A tyrosine on one of the target's strands lay against the framework of the nanobody, in the middle of a site that mixed hydrophobic side chains, charged groups and exposed backbone. The target was a carboxypeptidase-like regulatory domain-containing protein from Pontibacter, possibly one domain of it, and the binder was a 119-residue VHH. Nothing was tested at the bench, so all structures and effects on binding are model predictions.

Target sequence: MILIFCSSTNSFGQNKIISGRIIDEHLNPLADAVIQTLDSTYAARADKDGYYVLKVPEETKRIKAWAVGMETETFNLSNNCEFNLILFDNIIAEFETKAEHQERYKNRKRELPRLCKEAINKGIIDKNKPCS

Starting nanobody: QVQLQESGGGLVQAGGSLRLSCAASGIGFGETVPAWYRQTPGKQRERIAIIRDDDSTNYVDSVKGRFTISRDDAKNTMYLQMNSLIPEDTAVYYCNLYLIRGPGTTSFWGRGTQVTVSS

Co-folded model of the target and the binder:
């Protein structure tokens, strides 16, 4: 007897719902931003207030978010079901290489802890919260 | 045709309580994720409470401990119990239902109901 299906089709069908808000680095909601699994199998769009609800497999560890004009980013869920995130503008400088762009983006992301703290203090997002 | 009908808003003294209701037609609650939003004039609309399919909830810090979201699937109705109301709770409150089908999510909205907390 061949046990071909024991690894890929067994028991992986449980799902969880994550929810949160997607905002930009100016703390404005990102309407129509997309949050999805890395393979794009599960996806949701943020509403006009930047809020989303996304069903994902229970064991999902990482998600991807993107929006028109924004840098695409991958996030660790870290066992959170309330998950709020900030996307940075995709600023294209004339004549820069892909590597130069990524280095500049990396440097801009150093502001992320401060932006998150500001957004939380202003009540625009909550702290991320674990699954029940 | 999905429709949401909010009720239970009104004027209340600080420290009082209100229970908002949102009745849905054209959709069963077993397929949805209920949420409440509110908006004060001049501010961004915020989602203040959500209840997930496993009955787990999330509340914004400003209402946690005072507000309780619930649903009654048999009555196709969601609720927001609002206790210990303060003037800062004055807002238009909106019910929202997220329908998740396959890879997509659709939202349905109520018209909003005014809550005014005096003194």
């Amino acid at each position: 007897m061949i046990l071909i299906f024991c690894s890929s089709t067994n028991s992986f069908g449980q799902n969880k719902i994550i929810s949160g808000r997607i905002i930009d680095e100016h703390l404005n909601p990102l309407a129509d931003a997309v949050i999805q699994t890395l393979d794009s199998t599960y996806a949701a769009r943020a509403d006009k207030d930047g809020y989303y609800v996304l069903k994902v497999p229970e064991e999902t560890k990482r998600i991807k978010a993107w929006a028109v004009g924004m840098e695409t980013e991958t996030f660790n869920l870290s066992n959170n079901c309330e998950f709020n995130l900030i996307l940075f503008d995709n600023i294209i400088a004339e004549f820069e290489t892909k590597a130069e762009h990524q280095e500049r983006y990396k440097n801009r992301k150093r502001e992320l802890p401060r932006l998150c703290k500001e957004a939380i203090n202003k009540g625009i997002i909550d702290k991320n919260k674990p699954c029940s | 045709q999905v429709q949401l009908q909010e009720s239970g808003g009104g004027l209340v003294q600080a420290g009082g309580s209100l229970r908002l209701s949102c009745a849905a037609s054209g959709i069963g609650f077993g397929e949805t994720v209920p949420a409440w939003y509110r908006q004060t004039p001049g501010k961004q609309r915020e989602r203040i409470a959500i209840i997930r399919d496993d009955d787990s909830t999330n509340y914004v810090d400003s209402v946690k401990g005072r507000f309780t979201i619930s649903r009654d699937d048999a009555k196709n109705t969601m609720y927001l119990q609002m206790n210990s109301l303060i003037p800062e709770d004055t807002a238009v409150y909106y019910c929202n239902l997220y329908l998740i089908r396959g890879p997509g999510t659709t939202s349905f909205w109520g018209r909003g109901t005014q809550v005014t907390v005096s003194s």

Residues are numbered sequentially along each chain, without an antibody numbering scheme. That tyrosine, target Tyr51, was held by binder Tyr37 and Arg47, while binder Arg45 formed a salt bridge with target Asp49. CDR2 faced target Ile17, Ser19, Cys81, Glu82 and Lys129, and CDR3 lay over target Val53 and Lys55. Each variant was built on the running best and compared with it, beginning with this design.

The first variant, D54S, was far inferior by the score. Neither the aspartate nor the serine at this CDR2 position made a steady contact with the target, yet the nanobody settled into a different pose. The aspartate may have helped to shape its own loop, but the contacts did not explain the result.

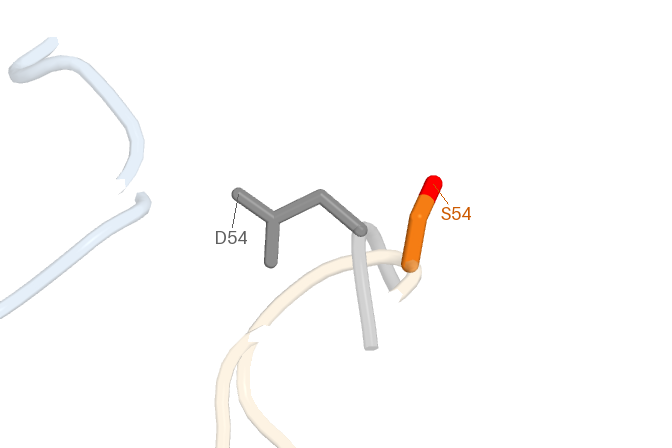
D54S, with the old binder laid onto the new pose and no target residue near enough to draw; close-ups show old side chains in gray, new ones in orange and target residues in blue. These views use one predicted model apiece and draw its polar contacts as dashes; the description keeps to bonds found in a majority of the models.

With I100D, computed binding went down sharply. Ile100 in CDR3 had packed against target Lys55, and with aspartate the model could no longer place the nanobody reliably. An acid beside a lysine looks attractive, but much of a lysine side chain is hydrocarbon, and target Val53 was also nearby. A carboxylate probably paid too much to shed its water there.

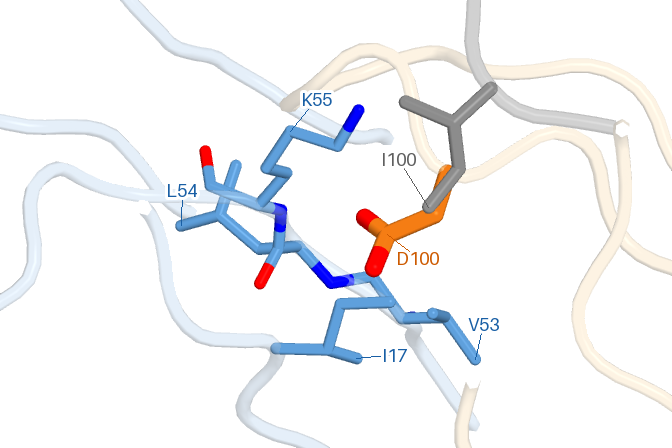
I100D laid onto the earlier pose, with target Ile17, Val53, Leu54 and Lys55.

Y98D was predicted to be severely damaging. The CDR3 tyrosine had rested on target Val53, whereas the variant had no dependable binding geometry. Aspartate is too short and polar to replace an aromatic ring against a valine, and its charge may also have been unwelcome near target Asp47.

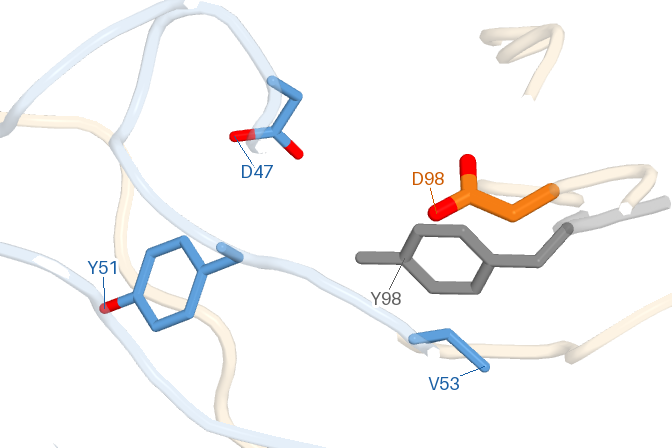
Y98D laid onto the earlier pose, with target Asp47, Tyr51 and Val53.

The score placed D53R far below the running best, which was still the starting design. Asp53 in CDR2 had lain against target Ile17, and the arginine variant gave only an uncertain complex. A longer side chain of opposite charge, next to the binder's own Arg52, could have crowded the interface or disturbed the loop.

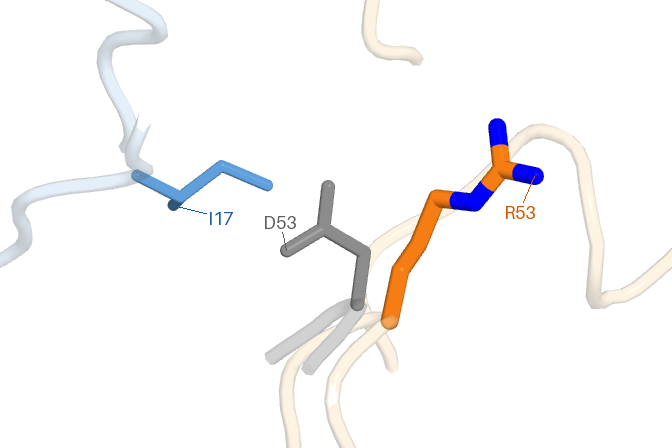
D53R laid onto the earlier pose, with target Ile17.

Computed binding went up with P103R, which became the running best. Pro103 in CDR3 had only grazed target Thr41, Ala43 and Ala44. The arginine packed against Thr41 and Tyr42, and its backbone formed a hydrogen bond with that of Ala43. Proline has no amide hydrogen and restricts the chain, so removing it plausibly let CDR3 fit this stretch of the target more closely. Elsewhere, binder Gln44 gained packing on target Pro29, while binder Val60 left target Asp126 and binder Asp61 lost its salt bridge to target Lys129.

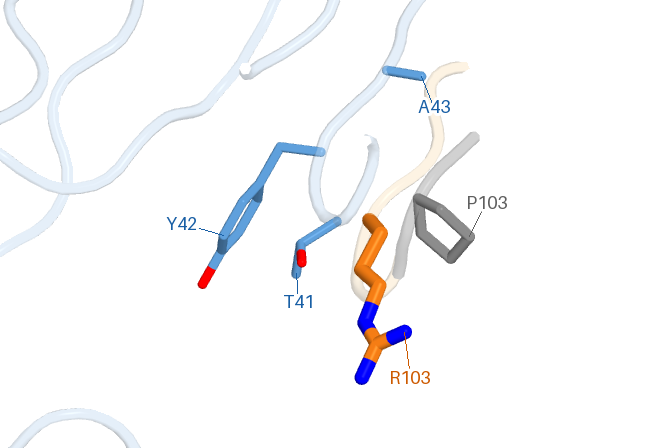
P103R, with target Thr41, Tyr42 and Ala43.

Y59T was predicted to be advantageous and was carried forward. Tyrosine and threonine at this CDR2 position made the same backbone hydrogen bond to target Lys129, so the differences lay around them. Binder Val60 returned to target Asp126, binder Asp61 packed on that residue and bonded to it through its backbone, and binder Lys64 no longer sat close to the like charge of Lys129. The smaller side chain may have let this segment settle more comfortably. The gain came even though binder Arg103 lost its contacts with target Thr41 and Ala43.

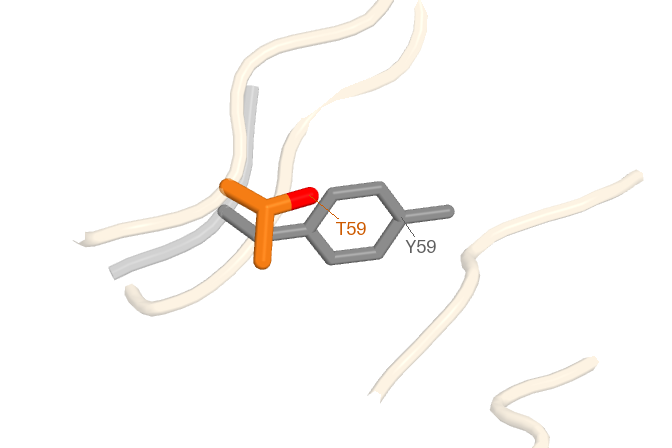
Y59T, with no target residue close enough to be drawn.

The double mutation I100V+G102R was superior by the score and became the running best. Where Ile100 had packed only on target Lys55, the valine reached Ile17, Val53 and Lys55 and added a backbone hydrogen bond to Lys55. Gly102 had made no lasting contact, but Arg102 packed on target Thr41 and Tyr42 and paired its backbone with Ala43. Binder Gly104 also formed a backbone bond with Ala43, and Arg103 regained Thr41.

CDR3 thus combined a compact hydrophobic residue on the nonpolar patch with main-chain pairing beside it. Because the two mutations arrived together, neither could be credited alone.

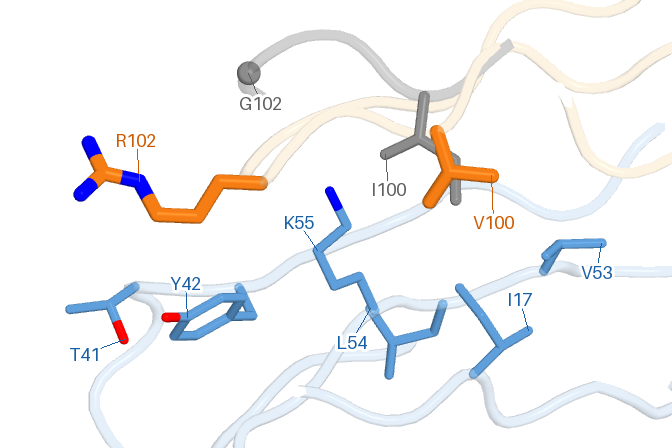
I100V+G102R, with target Ile17, Thr41, Tyr42, Val53, Leu54 and Lys55.

E31D left computed binding about where it was, and was not retained. This CDR1 position had no steady contact with the target in either form. Shortening the side chain by one methylene kept its charge and apparently disturbed nothing important.

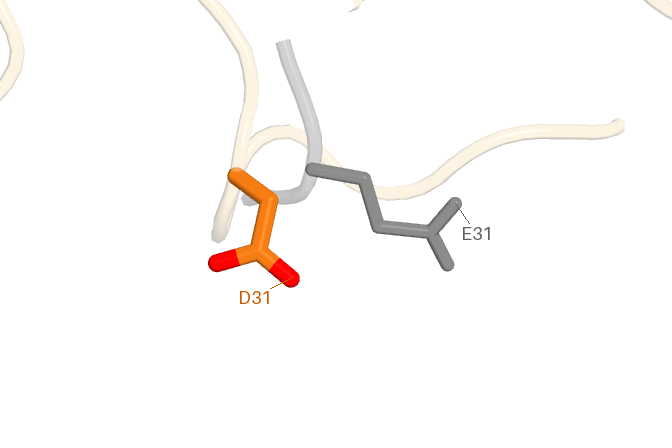
E31D, with no target residue within drawing range.

G28T was predicted to be tolerated, without a clear gain, so the running best stood. Both residues at this CDR1 position stayed clear of the interface. Glycine sometimes permits a backbone shape that a branched residue cannot adopt, but this loop did not seem to need it.

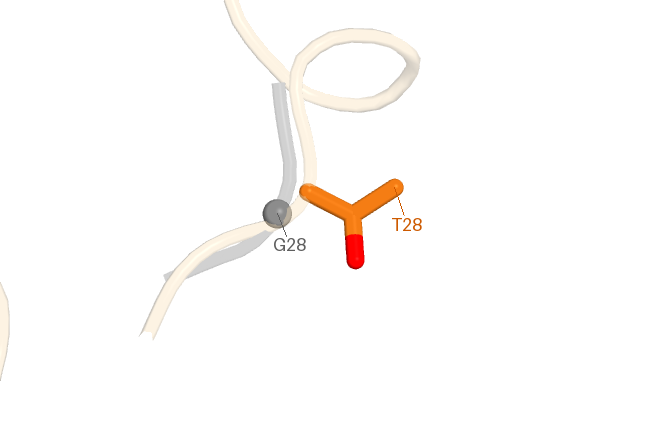
G28T, with no target residue near enough to be shown.

The reversion R103P sent computed binding steeply down. In the running best, Arg103 packed on target Thr41 and hydrogen-bonded to the backbone of Ser40; with proline, no trustworthy complex emerged. The starting design had accommodated this same proline, so context mattered. Now that binder residues 102 and 104 both paired with target Ala43, a rigid ring between them probably conflicted with the required loop shape.

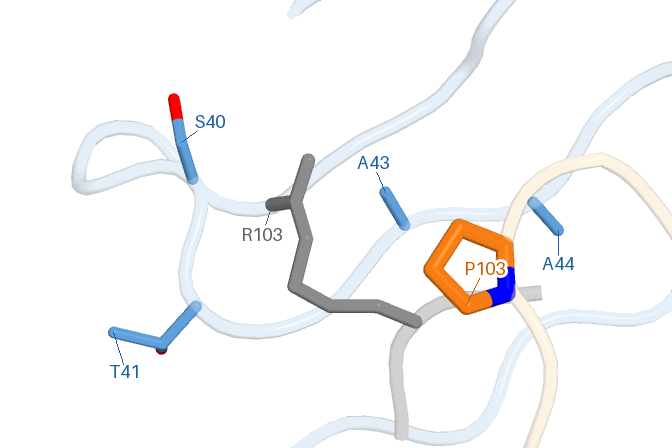
R103P laid onto the earlier pose, with target Ser40, Thr41, Ala43 and Ala44.

R52W+R102E was far inferior by the score. Arg52 in CDR2 had packed on target Ile17 and Cys81 and hydrogen-bonded to both backbones, while also bonding to Ser19 and forming a salt bridge with Glu82. Tryptophan has only one side-chain donor and no charge with which to reproduce that network. Glutamate, meanwhile, replaced the arginine that lay on target Thr41 and Tyr42. The model found no convincing pose, and either mutation or both could have been responsible.

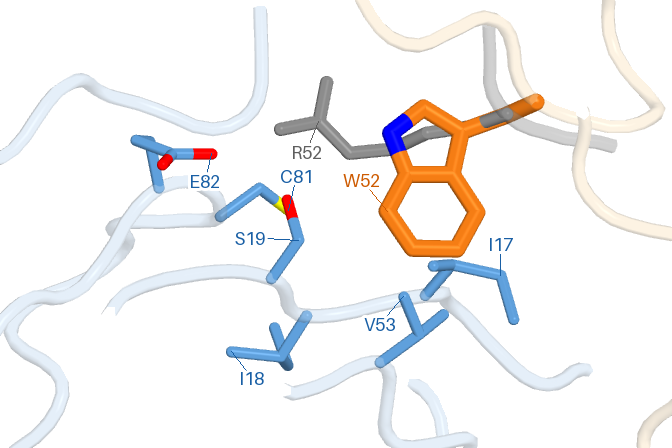
R52W laid onto the earlier pose, with target Ile17, Ile18, Ser19, Val53, Cys81 and Glu82.

R103V was roughly level by the score and was not adopted. Valine gave up the hydrogen bond to target Ser40 and only brushed Thr41 and Ala43. The arginine's charge and contacts therefore seemed dispensable. Set beside the proline result, this suggested that position 103 mainly needed an ordinary, unconstrained backbone.

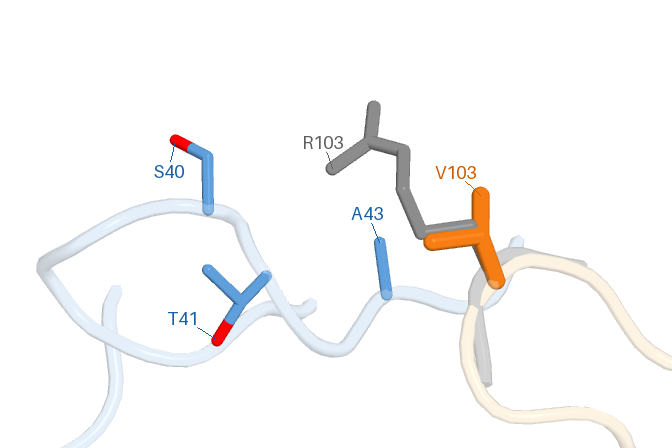
R103V, with target Ser40, Thr41 and Ala43.

I50V+Y98S was predicted to be heavily damaging. Ile50 in CDR2 had made only glancing contact with target Ser19 and Val53, while Tyr98 had packed on Val53. With both side chains shortened, the nanobody's placement became unreliable. The result agreed with Y98D in suggesting a need for the ring, although a contribution from I50V could not be excluded.

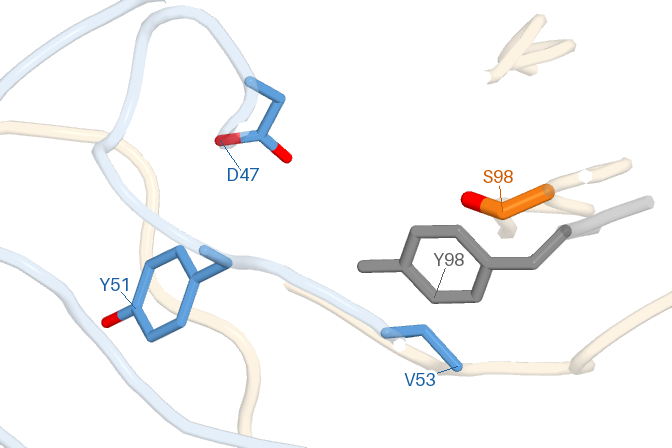
Y98S laid onto the earlier pose, with target Asp47, Tyr51 and Val53.

For R52M+R102N, computed binding went down by a wide margin. The nanobody moved to another pose, in which Met52 packed on target Ala31 and Asn102 had no stable partner. Methionine resembles the aliphatic stem of arginine but cannot donate the hydrogen bonds that had gone to target Ile17, Ser19 and Cys81, or pair with Glu82. Again, changing both arginines at once left their separate importance unresolved.

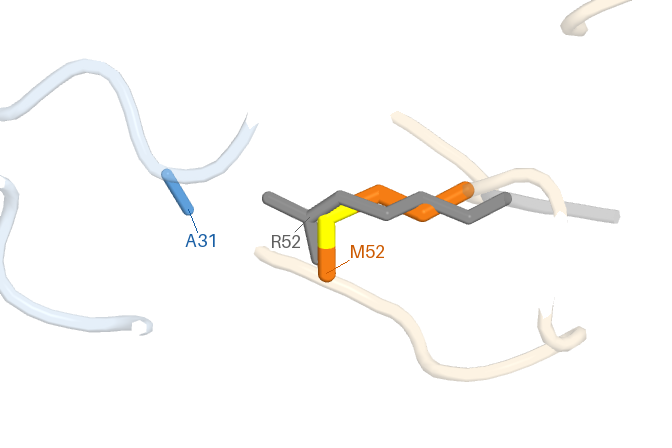
R52M, with the old binder laid onto the new pose and target Ala31 drawn.

G104D+T105Y was inferior by the score. In CDR3, Gly104 had paired with the backbone of target Ala43, which the aspartate scarcely touched. Thr105 had hydrogen-bonded to the backbone of target Val53, whereas the tyrosine packed on target Ala44 and Arg45 and bonded to the backbone of the latter. Binder Val100 also lost its backbone bond to target Lys55. The larger pair appeared to shift the loop, and the new contacts did not make up for those it gave away.

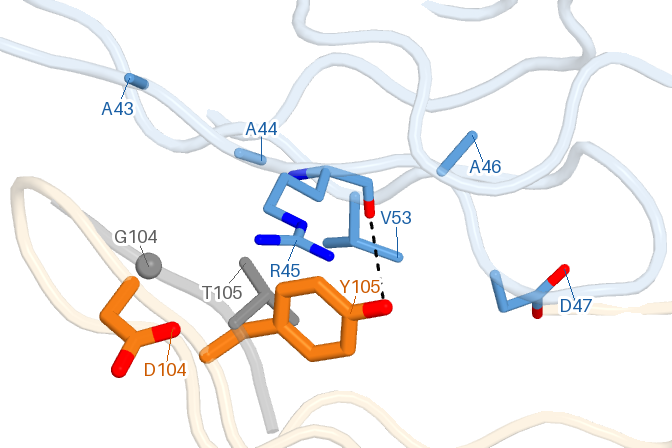
G104D+T105Y, with target Ala43, Ala44, Arg45, Ala46, Asp47 and Val53.

The best design overall carried Y59T+I100V+G102R+P103R. It was far superior to the starting nanobody by the score, and its interface was predicted with confidence.

Final nanobody: QVQLQESGGGLVQAGGSLRLSCAASGIGFGETVPAWYRQTPGKQRERIAIIRDDDSTNTVDSVKGRFTISRDDAKNTMYLQMNSLIPEDTAVYYCNLYLVRRRGTTSFWGRGTQVTVSS

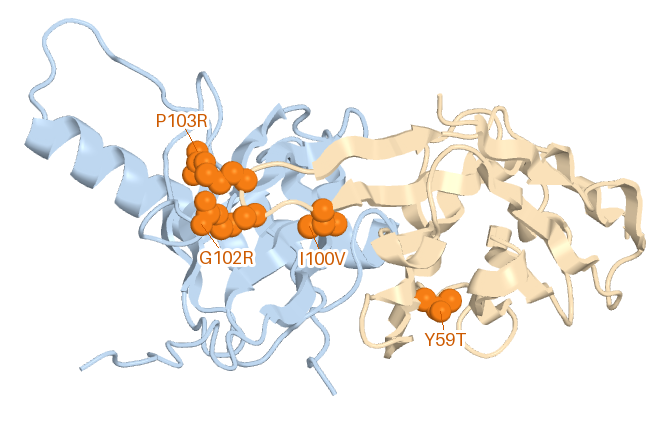
The final complex, with the target in pale blue, the binder in pale orange and the side chains that differ from the start as orange spheres.

Against this target, the predictions favored nonpolar cover for Ile17, Val53 and the stem of Lys55, supplied by an aromatic residue at binder position 98 and a compact hydrophobic one at 100. They also favored a CDR3 that could pair with the target's backbone: Arg102 and Gly104 at Ala43, and Thr105 at Val53. Binder position 103 accepted arginine or valine, and threonine was preferred to tyrosine at 59.

The polar part of the modelled interface centred on binder Arg52, with its multiple hydrogen bonds and its salt bridge to target Glu82. Binder Tyr37, Arg45 and Arg47 held the region around target Tyr51, although they were never varied. The changes to avoid, according to the predictions, were aspartate at binder position 98 or 100, proline at 103, larger residues at 104 and 105 together, joint replacement of Arg52 and Arg102, and the CDR2 mutations D53R and D54S.